Interviewer: What is the target, and where does the binder meet it?

Designer: It is a bacterial PIN domain protein, possibly one domain of a longer chain. The binder, a nanobody, meets a mostly helical surface with a short loop, where a hydrophobic patch is flanked by positive charges. The structures and binding effects we discuss all come from a prediction model, not from laboratory tests.

Interviewer: The target sequence is: MLRVVLDTNVFVSAFLTGGIAEEVIRKWQKGKITLITTKEILLEIIGVLYRLQVSEYHIKRLIRLIHQKAKIVKPNFKVEICRDPMDNKFIECAIKGNAKVIITADKDLLIIGEYKNIIILKAKEFLEKFDKLE

The starting nanobody is: QVQLQESGGGLVQPGGSLRLSCSASGSNFFILVMGWYRQALGKQRELVANIDAFDSEEYIDSVKGRFTISRDNAKNMVYLQMNSLKPEDTAVYFCNAKAVFRGSGSGSTDYWGQGTQVTVSS

Predicted complex (target, then binder):
Amino acid sequence: MLRVVLDTNVFVSAFLTGGIAEEVIRKWQKGKITLITTKEILLEIIGVLYRLQVSEYHIKRLIRLIHQKAKIVKPNFKVEICRDPMDNKFIECAIKGNAKVIITADKDLLIIGEYKNIIILKAKEFLEKFDKLE
Amino acid sequence: QVQLQESGGGLVQPGGSLRLSCSASGSNFFILVMGWYRQALGKQRELVANIDAFDSEEYIDSVKGRFTISRDNAKNMVYLQMNSLKPEDTAVYFCNAKAVFRGSGSGSTDYWGQGTQVTVSS
């Protein structure tokens, strides 16, 4: 099963506005992909959703879904390859979880393109290539 | 604004037990991480245990197997069950919460309780 990392804003956008990012989340919910994440990334997502007025009901439902369907990893190493050091956590997550893809809209991640056989794509590119990436 | 209220400290003999409680109150907040720090006389404040919104627990090595953190989500309460207490556990114990607020443009903020004294002596 394809192992995928989502950056914080792609995940939040999927939850709030839908569209292309939501289609990625639906694949995860249907068991078509495995979401790889860390506690640090998850707490950032929850914090952003709460600040953006998402109800506690929906946040609690998201927490339950993550407990059921996400793979949570704990990297014990650091990388220093991103122009924004705050983005290195997504690379670390992907390495620890053996993820094949990082899905992001962040230009600093996208400029890397590929790192250690981890492909960095926008959500639309991921969906277009999904059948080939399996 | 979050207010933290601690209770449950006291004097106990070595090998004894205590249960600390901390409640968080305020409006329009969500707790990401909540837990306990301690500060012995002349020492720096150190983490003891915390629990996050995903119920993931962390402990320092010196308390593993003796202390248990838990929480009641409905009441915004966190508890620290301290068993097999040793003189080196003597400290002021502080509740800590990392929280976010509705409509805030900023990230999370740390809040601290006033502390409760735990004394372990024969």

Numbering is sequential along each chain. How do the two fit together?

Designer: The binder's Phe30 and Leu32 in CDR1 and Phe54 in CDR2 cover the patch, which includes target Leu43, Ile46, Ile59 and Ile63. CDR3 runs past target Tyr50 and Arg51. This design is our first reference, and each mutant is compared with the best one so far.

Interviewer: What happens with histidine in place of the binder's Arg102, in CDR3?

Designer: It is predicted to strengthen binding, so this mutant becomes the reference. Like arginine, histidine packs against target Tyr50 and Gln53 and hydrogen-bonds to the Val54 backbone, though it loses the bond to the Tyr50 backbone. The binder's Val100 gains contact with target Arg51. That exchange does not clearly explain the gain.

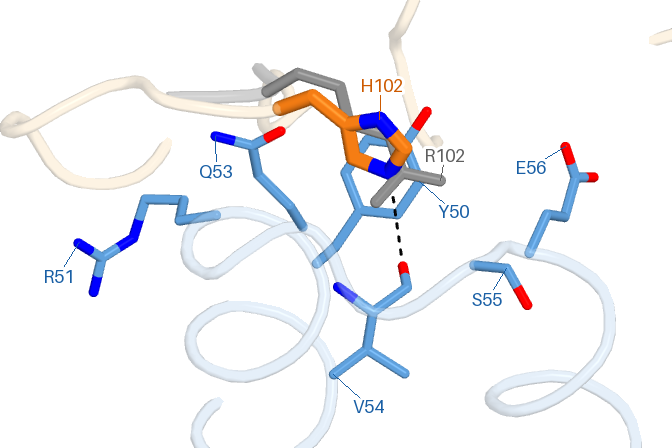
Histidine in place of Arg102 near target Tyr50, Gln53 and Val54, with the old side chain gray, the new one orange and target residues blue. These views use one predicted model apiece and draw its polar contacts as dashes; the text goes by what most predictions agree on, which may be fewer bonds.

Interviewer: And tryptophan in place of both Ala53 and Phe54 in CDR2, with glutamate in place of Val100 in CDR3?

Designer: By the model, that mutant is far less likely to bind, and it has no reliable pose. In the reference, Ala53 grazes the hydrophobic patch, Phe54 is packed into it, and Val100 lies against target Gly47, Tyr50 and Arg51. The tryptophans may crowd the patch, or glutamate may be too polar for its place.

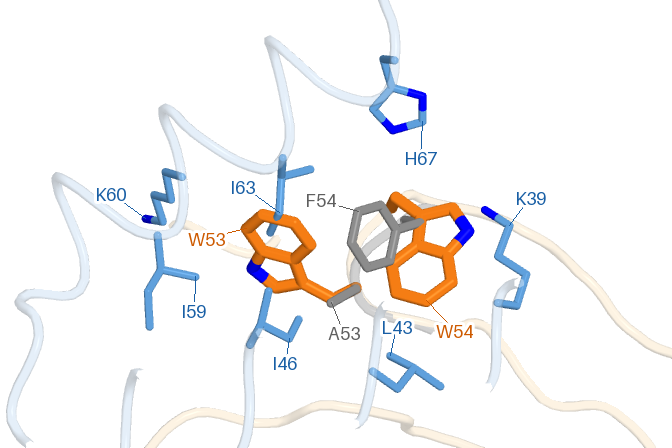
Tryptophan in place of Ala53 and Phe54, overlaid on the reference pose near target Leu43, Ile46 and Ile63.

Interviewer: What about threonine in place of Ser104, in CDR3?

Designer: The replacement is predicted to impair binding. Serine packs against target Arg51, whereas threonine only brushes it, although the binder's His102 gains a hydrogen bond to Tyr50. Threonine's branched side chain may sit less easily in this loop. Serine stays.

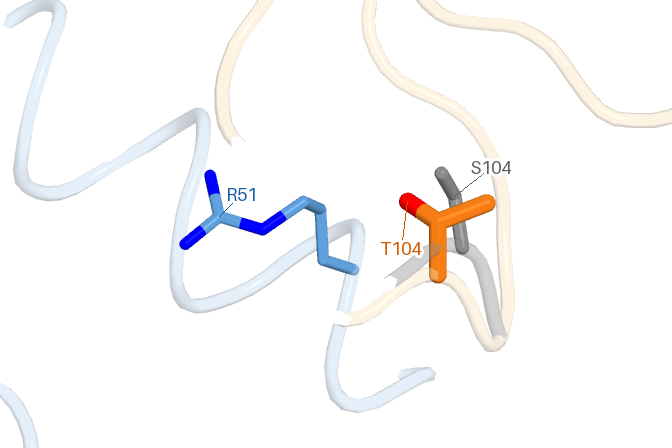
Threonine in place of Ser104 beside target Arg51.

Interviewer: Aspartate in place of Ser56, in CDR2?

Designer: Predicted binding is essentially unchanged, so the reference stands. Serine hardly reaches target Lys39, while aspartate forms salt bridges with Lys39 and Lys74. Exposed charges are already well solvated, so pairing them may bring little net benefit.

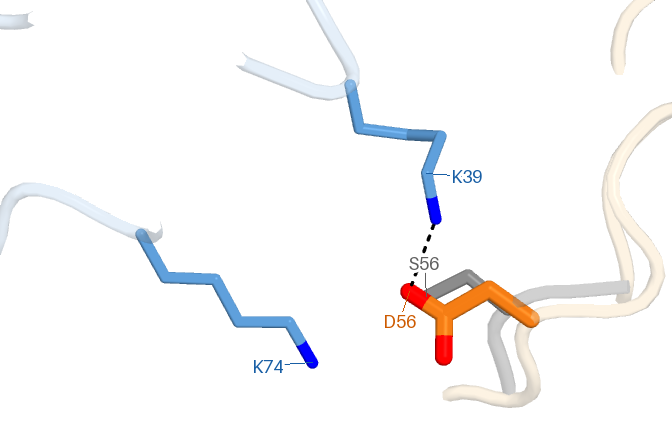
Aspartate in place of Ser56 with target Lys39 and Lys74.

Interviewer: Take aspartate in place of Leu32, lysine in place of Ser56 and serine in place of Gly107.

Designer: Together they are predicted to weaken binding severely, and the model cannot place the binder with confidence. Leu32 in CDR1 ordinarily rests on target Ile46 and Gly47, an awkward setting for a charge. Lysine at 56 could repel target Lys39, while Gly107 in CDR3 only skims Arg51. The charges are plausible causes, but neither is isolated.

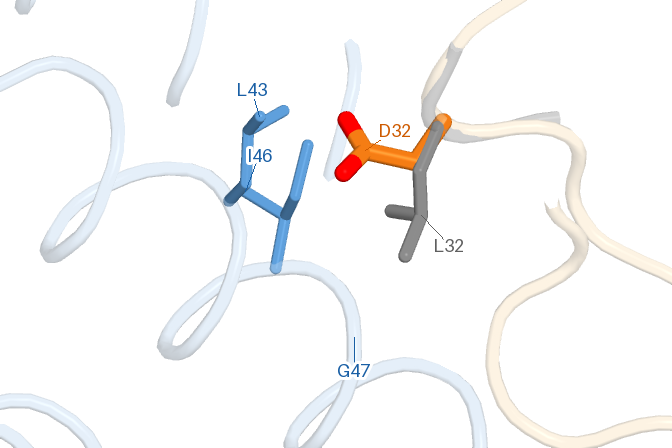
Aspartate in place of Leu32, overlaid on the reference pose near target Leu43, Ile46 and Gly47.

Interviewer: How does methionine in place of Phe30 fare?

Designer: This mutant is less likely to bind, by the model, and is set aside. Phenylalanine in CDR1 packs against target Tyr50, Glu56 and Ile59. Methionine keeps Tyr50 and Ile59 but loses Glu56, suggesting that the slimmer side chain covers the surface less fully in this design.

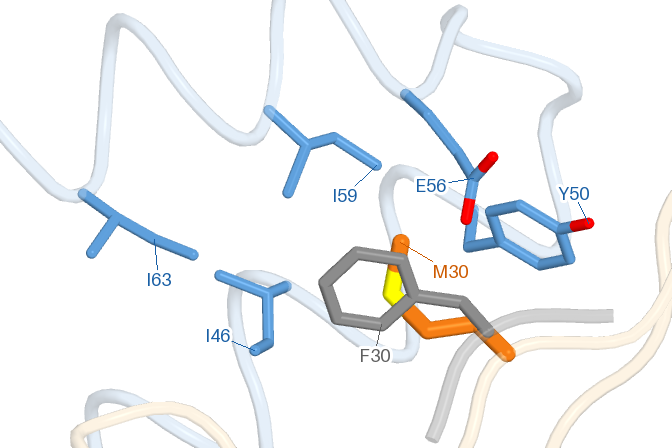
Methionine in place of Phe30 near target Tyr50, Glu56 and Ile59.

Interviewer: And isoleucine in place of both Phe30 and Phe101, with methionine in place of Leu32?

Designer: The model predicts greatly impaired binding, with no trustworthy pose. Phe30 and Leu32 supply CDR1's packing, whereas Phe101 in CDR3 only grazes target Tyr50 and Arg51. All the replacements are hydrophobic, so shape may matter as much as oiliness, though we cannot say at which position.

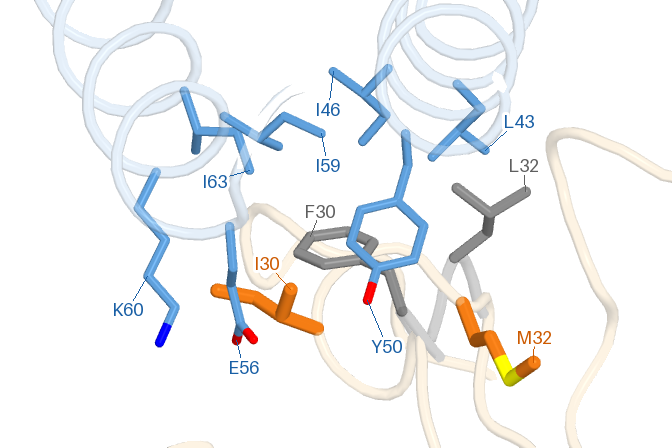
Isoleucine in place of Phe30 and methionine in place of Leu32, overlaid on the reference pose near target Ile46, Tyr50 and Ile59.

Interviewer: What does alanine in place of Gly103 do?

Designer: It weakens predicted binding, so glycine remains. Both residues make a backbone-to-backbone hydrogen bond with target Arg51. Alanine adds packing on Gln53, and the binder's His102 gains a bond to Tyr50, so the contacts do not account for the loss. Perhaps this part of CDR3 needs glycine's backbone freedom.

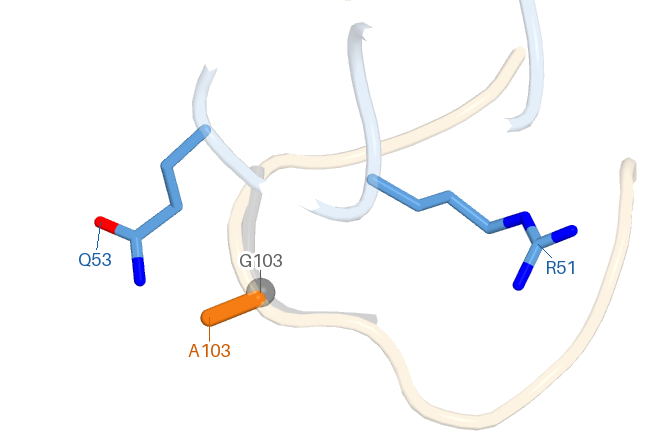
Alanine in place of Gly103 beside target Arg51 and Gln53.

Interviewer: Now methionine in place of Phe30, valine in place of Ala53 and leucine in place of Phe54?

Designer: This combination is predicted to improve binding and becomes the reference. Valine packs on target Ile46, which alanine barely reaches. Leucine gives up phenylalanine's contacts with Lys39 and Ile66 but keeps Leu42, Leu43, Ile46, Ile63 and the backbone hydrogen bond to His67. Methionine now reaches Glu56 as well as Tyr50 and Ile59.

Elsewhere in the binder, His102 gains a hydrogen bond to target Tyr50 and Ser104 a backbone bond to Arg51, while Leu32 loses Ile46. Since methionine alone is unfavorable, the CDR2 pair may fit the patch better, or all three may work together.

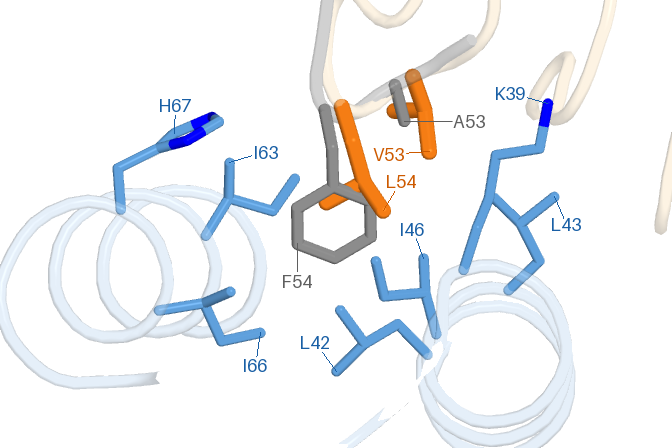
Leucine in place of Phe54 and valine in place of Ala53 near target Leu42, Leu43, Ile46 and Ile63.

Interviewer: From there, leucine in place of Met30, phenylalanine in place of Leu54 and proline in place of His102?

Designer: Binding is predicted to weaken sharply, and no dependable pose emerges. Met30 and Leu54 both pack on the patch, though earlier references accommodate phenylalanine at 54. Proline is a suspect, since it restricts the backbone and cannot supply histidine's hydrogen bond to target Tyr50, but it is not changed alone.

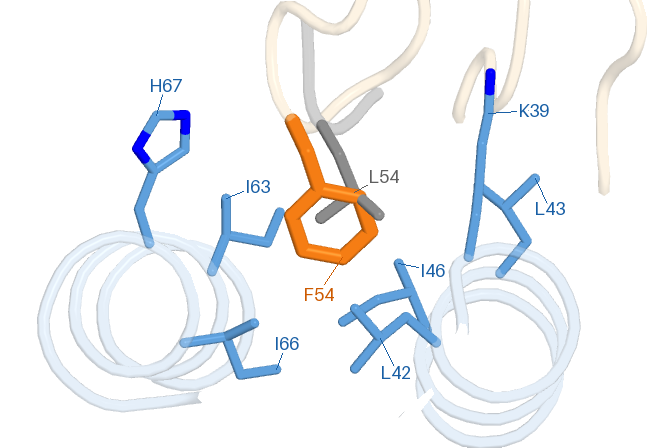
Phenylalanine in place of Leu54 near target Leu43, Ile46, Ile63 and His67.

Interviewer: What of glutamate in place of Asp52, arginine in place of Gly103 and lysine in place of Ser104?

Designer: The mutant is much less likely to bind, by the model, which finds no convincing arrangement. In the reference, Asp52 in CDR2 forms a salt bridge with target Lys39, and Gly103 and Ser104 hydrogen-bond to Arg51 through their backbones. Long, positive side chains there could crowd and repel Arg51, and glutamate's extra length could disturb the salt bridge.

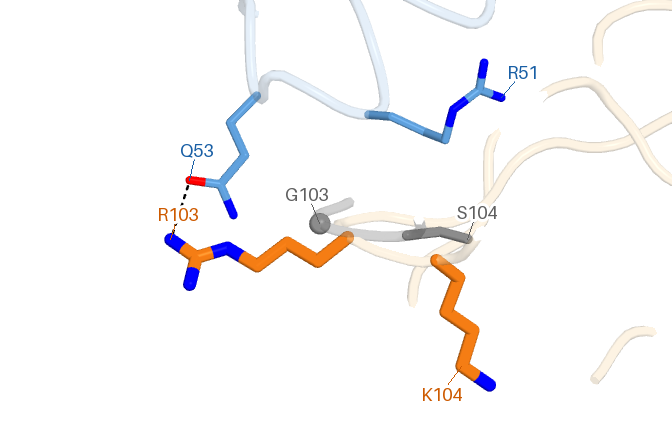
Lysine in place of Ser104 and arginine in place of Gly103 near target Arg51 and Gln53.

Interviewer: Isoleucine in place of Val33, tyrosine in place of Val53 and aspartate in place of Gly103?

Designer: These are predicted to impair binding heavily, leaving the pose uncertain. Val33 in CDR1 only brushes target Leu43. Tyrosine may be too large where Val53 meets Ile46, and aspartate removes the flexible glycine that bonds to Arg51. Either could contribute.

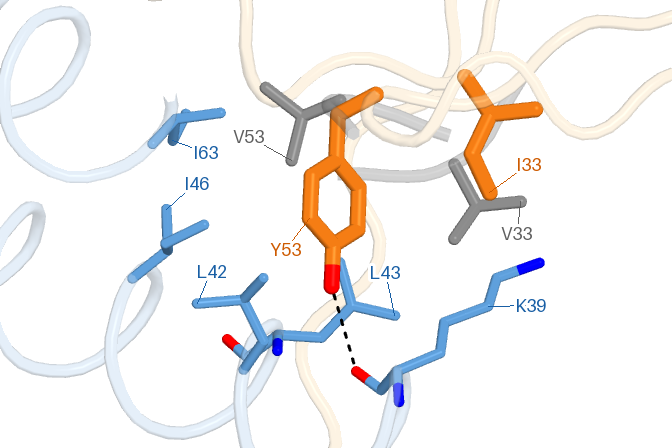
Tyrosine in place of Val53 and isoleucine in place of Val33 near target Leu43 and Ile46.

Interviewer: What about aspartate in place of Ser56 on the present reference?

Designer: Again the model predicts no real change, and serine stays. Aspartate turns a glancing contact with target Lys39 into packing and a salt bridge. The binder's Asp52 already pairs with that lysine, so another acid may have little to add.

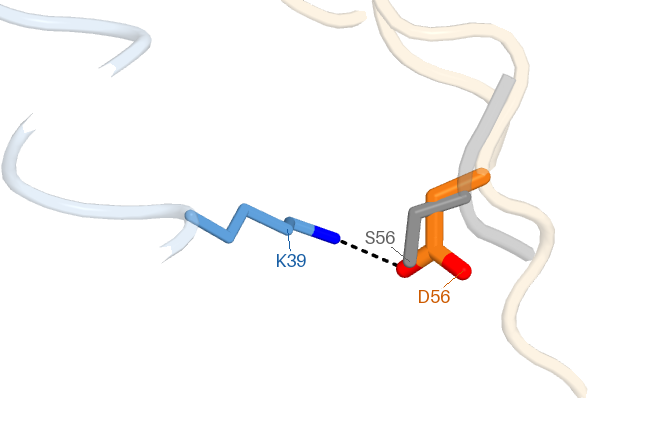
Aspartate in place of Ser56 beside target Lys39.

Interviewer: And tyrosine in place of Val33?

Designer: Weaker binding is predicted, so we keep valine. Either residue makes only faint contact with target Leu43. The larger ring gains nothing at the interface, and the contacts leave the decline unexplained.

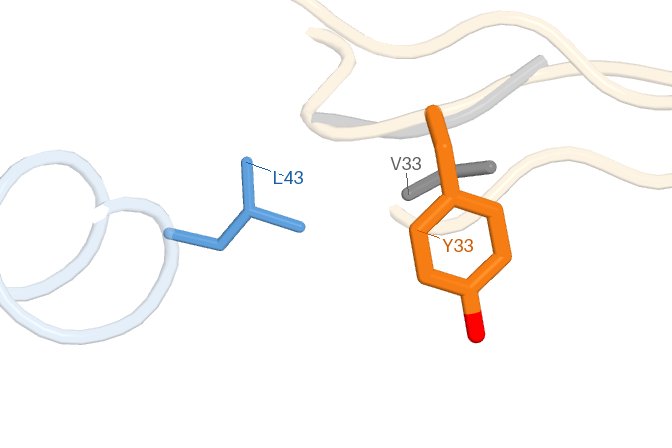
Tyrosine in place of Val33 near target Leu43.

Interviewer: In CDR3, what about arginine in place of both His102 and Ser106, with serine in place of Gly105?

Designer: By the model, this mutant is more likely to bind, making it the reference. Arg102 hydrogen-bonds to the backbones of target Tyr50 and Val54 and still packs on Tyr50, but loses histidine's packing on Gln53. Ser105 brushes target Arg51, where glycine has no steady contact. Arg106 loses serine's backbone bond to Arg51, and Ser104 stops packing on it.

Arginine suits exposed backbone carbonyls, yet histidine is preferred at 102 in the starting design. The benefit may therefore depend on the surrounding residues, and no single replacement can take the credit.

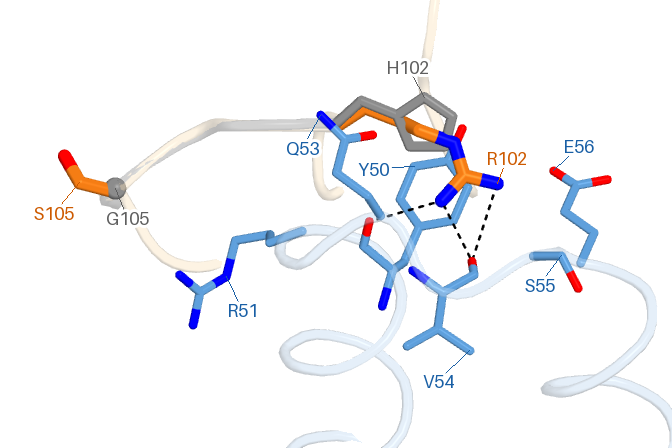
Arginine in place of His102 and serine in place of Gly105 near target Tyr50, Arg51 and Val54.

Interviewer: Consider arginine in place of Asn28, leucine in place of Phe29 and glutamate in place of Phe101.

Designer: They are predicted to weaken binding and are not kept. In CDR1, residue 28 still grazes target Tyr50, now Gln53 too, and residue 29 keeps its backbone bond to Tyr50. Residue 101 remains marginal. The binder's Val100 even gains packing on target Arg51, and Arg102 a bond to the Gln53 backbone. The contacts offer no explanation, though the phenylalanines may support the binder's own loops.

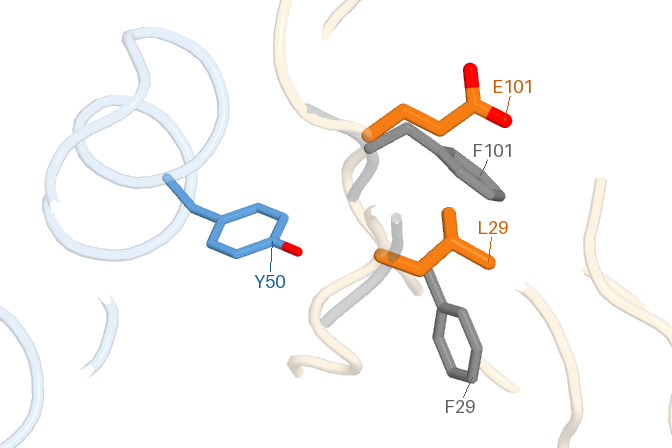
Leucine in place of Phe29 and glutamate in place of Phe101 near target Tyr50.

Interviewer: And tyrosine in place of Leu54, phenylalanine in place of Ser56 and methionine in place of Phe101?

Designer: The prediction is for far weaker binding, without a credible pose. Leu54 sits among target Leu42, Leu43, Ile46 and Ile63, where tyrosine's hydroxyl might be buried without a partner. Ser56 and Phe101 have little contact to lose, but their replacements could reshape the loops.

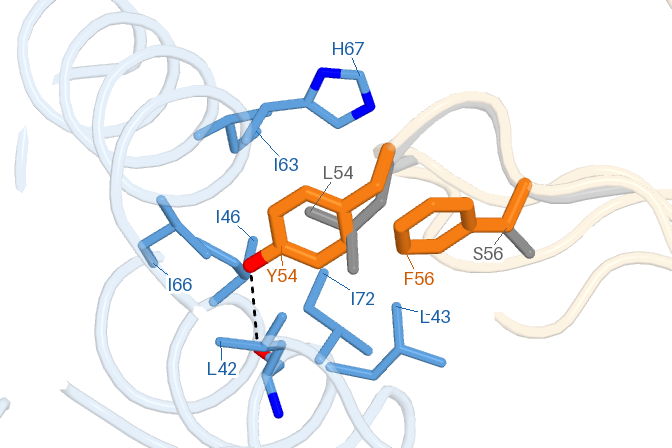
Tyrosine in place of Leu54 and phenylalanine in place of Ser56 near target Leu42, Leu43, Ile46 and Ile63.

Interviewer: Which design is best overall?

Designer: The reference carrying Met30, Val53, Leu54, Ser105 and Arg106, with the original Arg102 restored. It is predicted to bind far more strongly than the start, with a confidently modelled interface.

Its sequence is: QVQLQESGGGLVQPGGSLRLSCSASGSNFMILVMGWYRQALGKQRELVANIDVLDSEEYIDSVKGRFTISRDNAKNMVYLQMNSLKPEDTAVYFCNAKAVFRGSSRGSTDYWGQGTQVTVSS

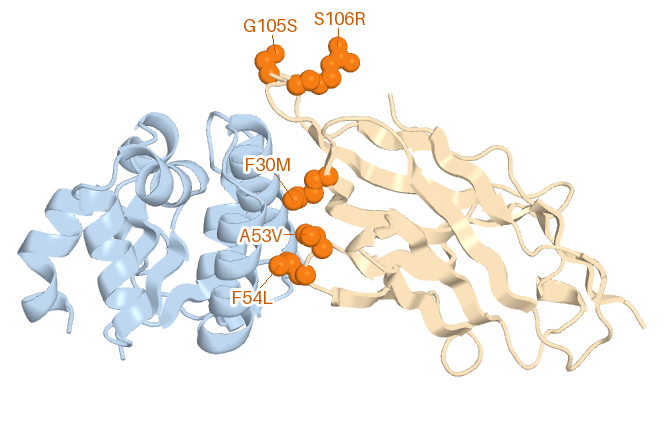
The final complex, with the target pale blue, the binder pale orange and side chains that differ from the start as orange spheres.

Interviewer: So what does this target want from a binder?

Designer: The predictions favor moderately sized hydrophobic side chains on the helical patch, with binder Met30, Val53 and Leu54 taken as a set, and Leu32 and Val100 retained near target Gly47. Asp52 and Glu58 supply acids for target Lys39, while another at 56 adds little.

Around target Tyr50, they favor keeping Phe29, with its backbone bond, and a hydrogen-bonding residue at 102, arginine or histidine depending on context. Beside target Arg51, they favor the small Gly103 and Ser104. Avoid enlarging those two or putting tyrosine at 33. Be wary of large aromatics at 53, tryptophan or tyrosine at 54, charges at 32 or 100, and proline at 102, although that evidence comes only from combined replacements.